Researcher: The target is a phage associated protein from Pseudomonadota: MQVLLGEDFKRALKNYPKEDRRKIAEFIAHVQQNGLSGLPGRNKSSDNVPADDPQWLEKVRFAQRHNLWHYHIGIPKYNGGRYGDLTSAYILHYTLCDGFIKIIGFDRHPPFILPDIPK

The starting binder is a nanobody, numbered sequentially along its chain: AVQLQASGGGFVQPGGSLRLSCAASGFTSSIKIMGWFRQAPGKEREFVSAIILALDFAYYADSVKGRFTISRDNSKNTVYLQMNSLRAEDTATYYCAAANKIYVNRLNLEDVDYWGQGTQVTVSS

This is the structural model for those sequences.
Amino acid sequence: MQVLLGEDFKRALKNYPKEDRRKIAEFIAHVQQNGLSGLPGRNKSSDNVPADDPQWLEKVRFAQRHNLWHYHIGIPKYNGGRYGDLTSAYILHYTLCDGFIKIIGFDRHPPFILPDIPK
Amino acid sequence: AVQLQASGGGFVQPGGSLRLSCAASGFTSSIKIMGWFRQAPGKEREFVSAIILALDFAYYADSVKGRFTISRDNSKNTVYLQMNSLRAEDTATYYCAAANKIYVNRLNLEDVDYWGQGTQVTVSS
Repeated sequence: MQVLLGEDFKRALKNYPKEDRRKIAEFIAHVQQNGLSGLPGRNKSSDNVPADDPQWLEKVRFAQRHNLWHYHIGIPKYNGGRYGDLTSAYILHYTLCDGFIKIIGFDRHPPFILPDIPK
Repeated sequence: AVQLQASGGGFVQPGGSLRLSCAASGFTSSIKIMGWFRQAPGKEREFVSAIILALDFAYYADSVKGRFTISRDNSKNTVYLQMNSLRAEDTATYYCAAANKIYVNRLNLEDVDYWGQGTQVTVSS
């Protein structure tokens, strides 16, 4: 599966710690070889908005419009769970497209905040 | 097609320094990694260093860690290999390499999609 990087995300990468950039590289290499199968972290559509979110409908529609997903990348570490559903303090935001993904953000999770969609 | 042009080789005494350059041209938008291999006479071509361009993330063969530094020019499709504290064992033809996929820790020969022409580095007293 092809992996693209959003321009804003690409520019921000240079400011990340080397250890974080290594884990991002490992994720990209995995998706290139295996697609989204066999990932250790939780990987979910971002339309799975918490039921008590005051912007629930707006966020669901935004996530569905853009095919927006988020992945628990294991940064700074995995905090527990089962393989395939491990959680971490930081996630990658990406859009899922036919034959590729586009990584567009890197944020703490929680809170449930959707990223801007890059050009 | 992608073309890689390597330059900067030469003769140097042990403990000296050299800087290699590799410029990429053609359909360069597919390139994810640029790096260096080397081949001494009678030996197999071996990995030296690579940089993942979008991540600005470099990695090295154990034999060159701490002595060699790979870097890139953000305004050009050009990478550099700064070689310090050169030893006789660093004598080789150095080849620029590029790959269309991301690999971590090292590149294998089969991972390389494009090769440049070699540039000779000779370390001799």

Modeller: Every structure and every effect on binding here is computed, not measured.

Researcher: I52V changes a CDR2 residue of the binder that just grazes target A25. Which way does binding move, if at all?

Modeller: Downward: predicted binding deteriorates, so I52 stays. Valine is one carbon shorter and may lose that light contact, but the variant has no reliable pose to show it.

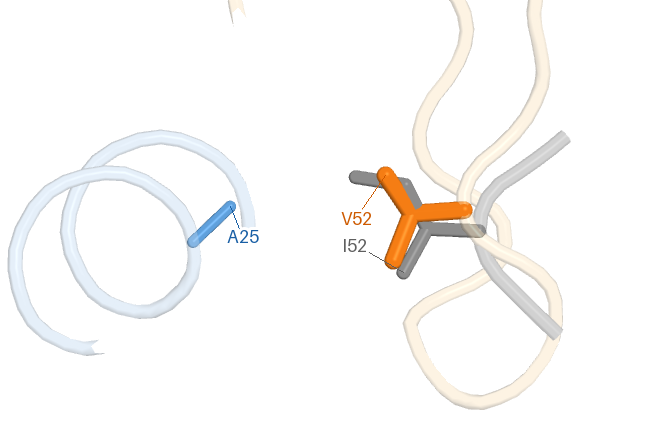
I52V beside target A25, with the old side chain in gray, the new one in orange and the target in blue. In every panel, a dashed line is a polar contact in that particular model; a bond that most other predictions lack is treated as absent in the text.

Researcher: In K32R/K101R/N105D/N108Y, binder K101 in CDR3 brushes target Q32, while the other original residues make no lasting contact. Is this a stronger or a weaker candidate?

Modeller: Much weaker, by the prediction, and the starting design stands. The binder cannot be placed with confidence, and the sparse original contacts do not explain the loss or point to any one mutation.

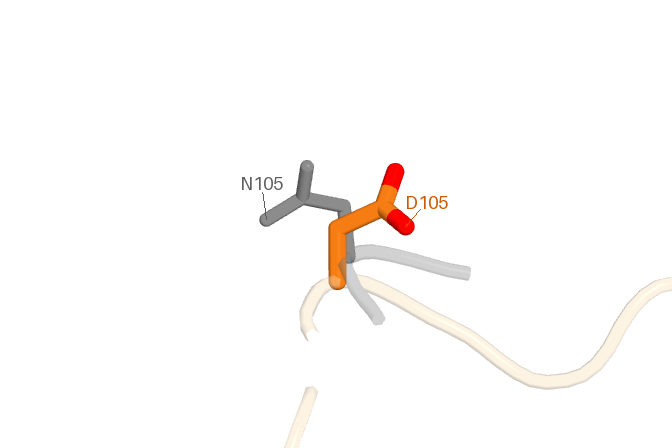
N105D, with the variant laid onto the earlier pose and no target residue close enough to draw.

Researcher: K101S alone replaces that lysine near target Q32. Is binding increased, decreased or unchanged?

Modeller: Predicted binding is decreased, so K101 is kept. The new contacts are uncertain. Serine removes both the charge and most of the carbon chain, which may support the loop or the edge of the interface.

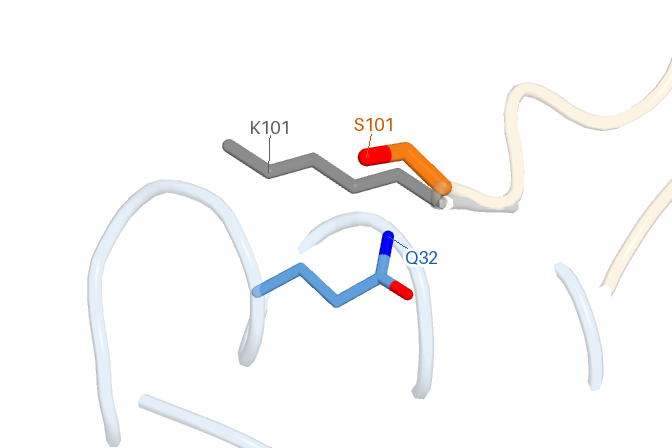
K101S laid onto the earlier pose, with target Q32.

Researcher: A54L/L55Y/D56S/F57L rewrites much of CDR2. Binder A54 rests on target K10, L55 on target L13 and A25, and F57 on target K18, R21 and R22. L55 and D56 also make backbone hydrogen bonds to target R21. In which direction does binding go?

Modeller: Modelled binding deteriorates sharply, and none of these is retained. No dependable pose emerges. Larger side chains at 54 and 55 may crowd the target helices, and leucine at 57 gives up a flat ring, but these effects cannot be separated.

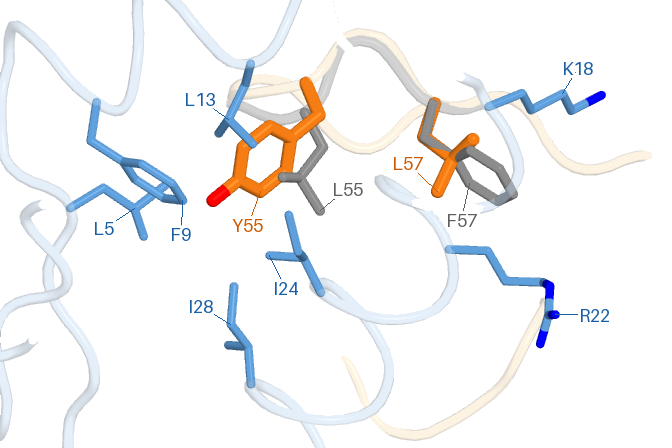
L55Y and F57L laid onto the earlier pose, with target residues including L13, K18, R22 and I24.

Researcher: F57D changes only the ring lying against target K18, R21 and R22. Would that bind more strongly or more weakly?

Modeller: Far more weakly, the prediction suggests, so F57 remains. The variant finds no convincing placement. Aspartate might seem suited to a positive patch, but lysine and arginine also have long carbon stems. A ring can cover these, and a short carboxylate probably cannot replace that packing.

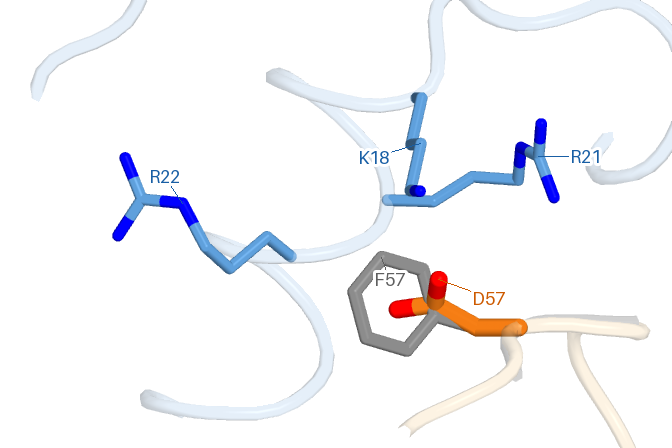
F57D laid onto the earlier pose, among target K18, R21 and R22.

Researcher: Binder I102, in CDR3, leans on target I28 and makes a backbone hydrogen bond to target Q32. How would you classify I102M?

Modeller: As a large decrease in computed binding, which leaves the starting design ahead. The new contacts cannot be trusted. Methionine is also hydrophobic, but it is flexible and unbranched, so isoleucine's firmer shape may be what seats this loop.

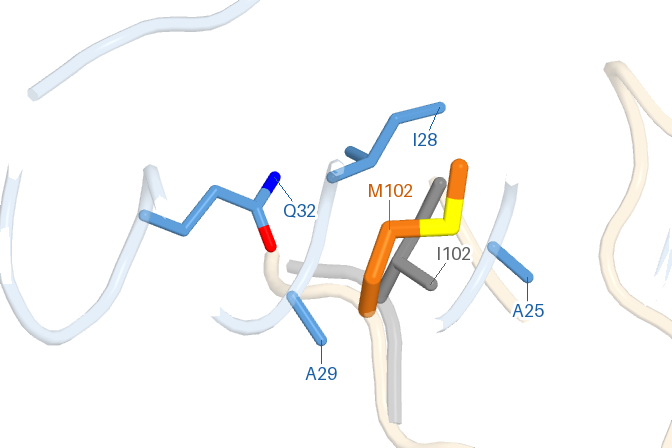
I102M with target A25, I28, A29 and Q32.

Researcher: E110K reverses the charge of a CDR3 residue with no persistent target contact. Does binding move up, down or neither?

Modeller: Up: predicted binding improves, and this becomes the best design so far. K110 makes no persistent contact either, so direct contacts do not explain the gain. An effect on the loop's conformation is possible.

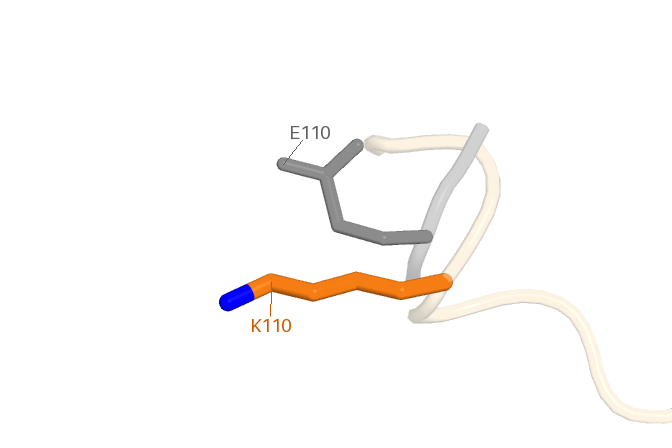
E110K, with no target residue close enough to draw.

Researcher: On that background comes I52L/D56S/F57H. Binder I52 grazes target A25, D56 has its backbone hydrogen bond to target R21, and F57 now lies against target K18 and R22. Stronger or weaker?

Modeller: Much weaker in the prediction, so the E110K design stands. The pose is unresolved. Histidine's smaller, more polar ring may cover the target's side chains less well, though either companion mutation could contribute.

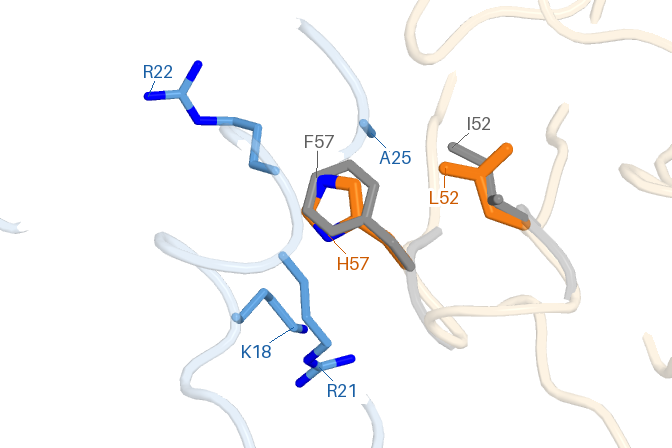
F57H and I52L laid onto the earlier pose, with target K18, R21, R22 and A25.

Researcher: L109V shortens another CDR3 residue that has no regular contact with the target. Is binding increased, decreased or unchanged?

Modeller: Essentially unchanged, as computed, and L109 is kept. Valine does not engage the target either, which may be why the difference matters little.

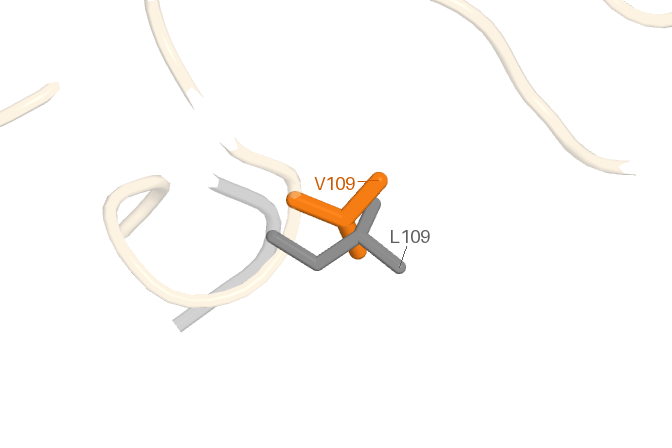
L109V, with no target residue near enough to show.

Researcher: Consider K32S/I52V/F57Y. Binder K32, in CDR1, has no lasting contact, I52 skims target A25, and F57 meets target K18 and R22. Which way does binding go?

Modeller: Predicted binding improves greatly, and all three join E110K in the best design so far. The pose shifts. Y57 lies against target R22 and A25, while S32 and V52 have no consistent contact. Binder L55 gains packing against target R21 and I24, and I102 trades target I28 for target L5. Binder D56 loses its backbone hydrogen bond to target R21, and V104 loses a contact with target E26.

Tyrosine keeps the ring and adds a hydroxyl, which may suit this partly polar surface, but this design alone cannot assign credit. I52V was unfavorable by itself, so either its effect depends on context or the other changes outweigh it.

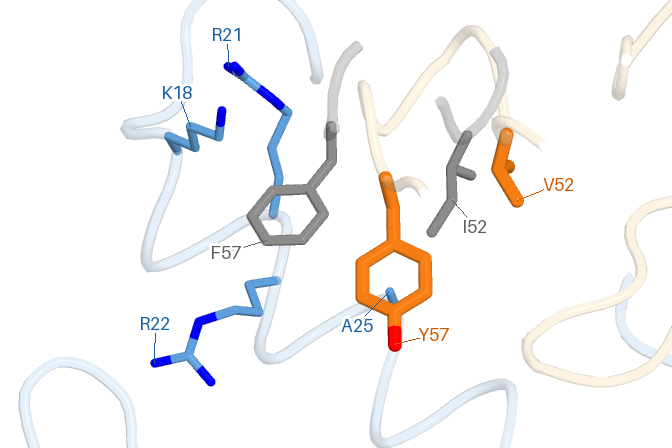
F57Y and I52V with target K18, R21, R22 and A25.

Researcher: Y103W/V104F/N105S alters CDR3. Binder V104 nestles against target A25, I28 and A29, with a backbone hydrogen bond to target Q32. Y103 lightly touches target Q32, and N105 target A29. Is this a stronger or a weaker candidate?

Modeller: A far weaker one, as modelled, and it is not carried forward. There is no credible pose. Valine fits closely against the small alanines of the target helix, so phenylalanine may be too bulky there, although it is not tested alone.

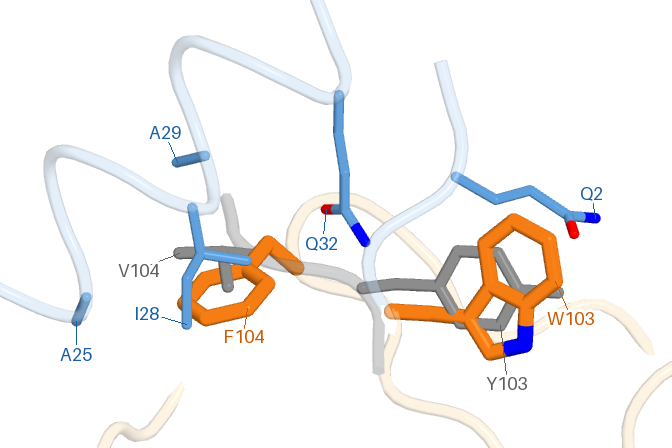
V104F and Y103W with target Q2, A25, I28, A29 and Q32.

Researcher: For A54P/L55I/Y57N/Y103V, binder A54 contacts target K10, and L55 sits among target L13, R21, I24 and A25. Y57 covers target R22 and A25, and Y103 grazes target Q32. How do you classify the effect?

Modeller: Expected binding is greatly decreased, and the best design so far is unchanged. The placement is too uncertain to read. Proline restricts the backbone, isoleucine branches earlier than leucine, and asparagine and valine each remove a ring. Any of these could spoil the fit.

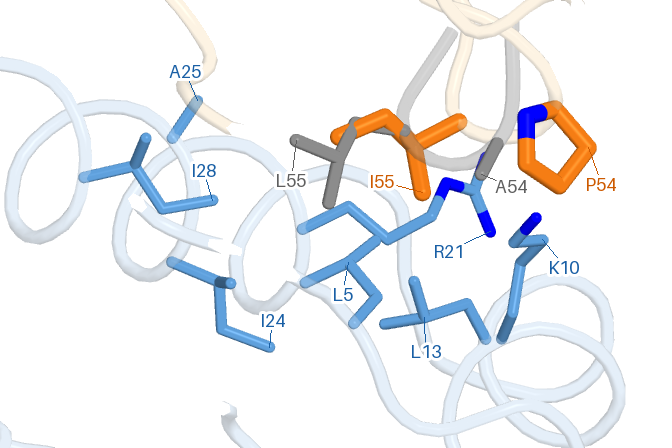
L55I and A54P laid onto the earlier pose, with target residues including K10, L13, R21, I24 and A25.

Researcher: Y57F removes just the hydroxyl from the ring on target R22 and A25. What is the direction of any change?

Modeller: Downward: computed binding deteriorates, so Y57 stays. Phenylalanine contacts the same target residues, so the contacts do not explain the difference, but this comparison does isolate a benefit from the hydroxyl. It may suit the polar surroundings of target R22, though no specific hydrogen bond is evident.

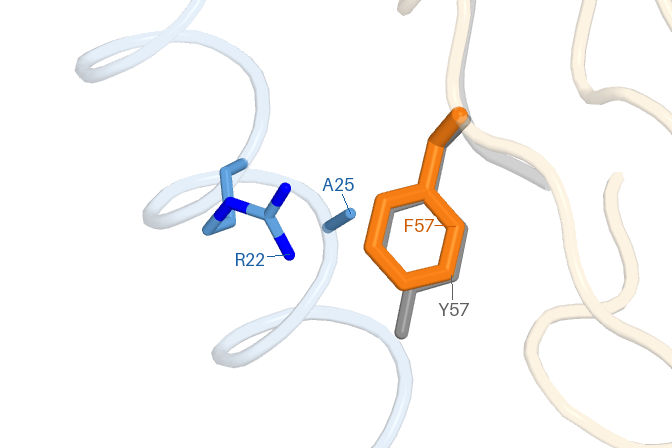
Y57F with target R22 and A25.

Researcher: In I31T/S32R/Y57F/I102P, binder I31 and S32 have no stable contact, and Y57 rests on target R22 and A25. I102 meets target L5 and makes a backbone hydrogen bond to target Q32. Stronger or weaker?

Modeller: Much weaker, by prediction, so none is adopted. No reliable pose is available. Y57F is already unfavorable alone, and proline, which lacks a backbone NH and constrains the loop, might also disturb the bond to target Q32. The CDR1 mutations could matter too.

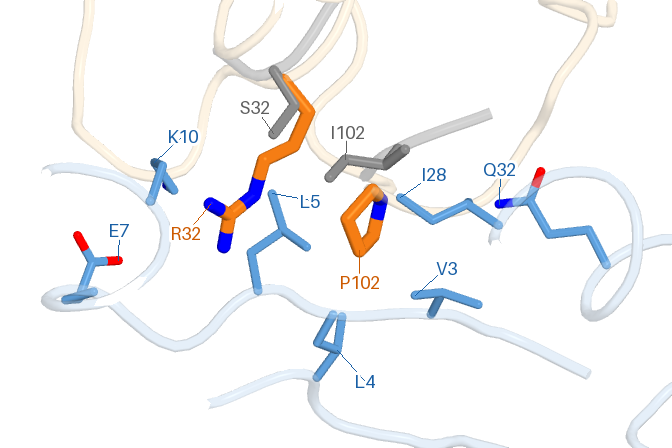
I102P and S32R laid onto the earlier pose, with target residues including L5, E7, K10, I28 and Q32.

Researcher: In S29D/I33V/K101L/L107I, binder K101 now sits against target Q2, while the other original residues make no sustained contact. Is binding increased, decreased or unchanged?

Modeller: Increased, in the prediction, and all four are carried forward. L101 brushes target Q2 and L4, D29 just reaches target K10, and V33 and I107 remain without sustained contact. Aspartate may complement the lysine's charge. Leucine may suit the target strand by keeping the nonpolar bulk that serine lacked at 101. Both contacts are light, however, and no mutation is isolated.

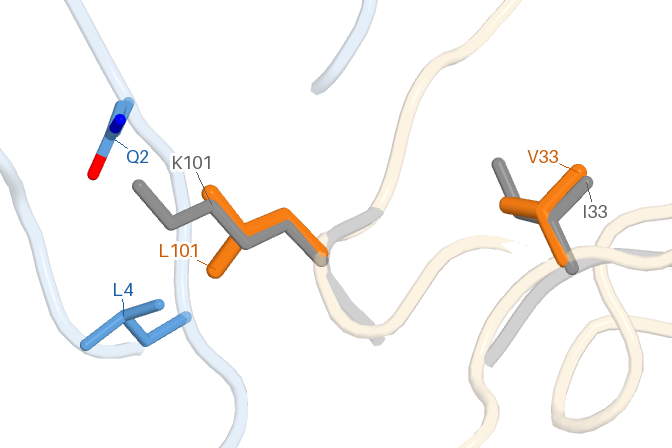
K101L and I33V with target Q2 and L4.

Researcher: Which design is best overall?

Modeller: S29D/K32S/I33V/I52V/F57Y/K101L/L107I/E110K, which is predicted to bind far better than the start and has a confidently modelled interface. Its sequence is: AVQLQASGGGFVQPGGSLRLSCAASGFTDSISVMGWFRQAPGKEREFVSAIVLALDYAYYADSVKGRFTISRDNSKNTVYLQMNSLRAEDTATYYCAAANLIYVNRINLKDVDYWGQGTQVTVSS

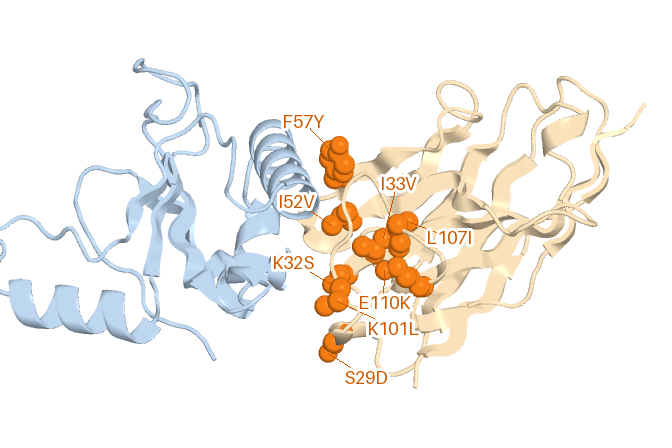
The whole final complex, with the target in pale blue, the binder in pale orange and the side chains that differ from the start as orange spheres.

Researcher: What does this target want from a binder?

Modeller: The predictions favor close packing by CDR2 and CDR3, mainly against the target's helices. In CDR2, that means a small A54 against target K10, L55 among target L13, R21, I24 and A25, and an acidic D56, which forms a salt bridge with target K18 in the final design. Position 57 favors an aromatic ring over target R22 and A25, with tyrosine ahead of phenylalanine.

In CDR3, they favor branched hydrophobic residues: I102 against target L5, and V104 against target A25, I28 and A29, each with a backbone hydrogen bond to target Q32. Away from direct contact, lysine is preferred to glutamate at binder position 110.

Single mutations in the binder argue against aspartate at 57, serine at 101 and methionine at 102. The case against extra bulk at 54, 55 and 104, or proline at 54 and 102, is more tentative because it comes only from combined mutations. Overall, the predictions favor preserving side-chain shape and packing, even where the target's positive charge seems to invite an acidic replacement.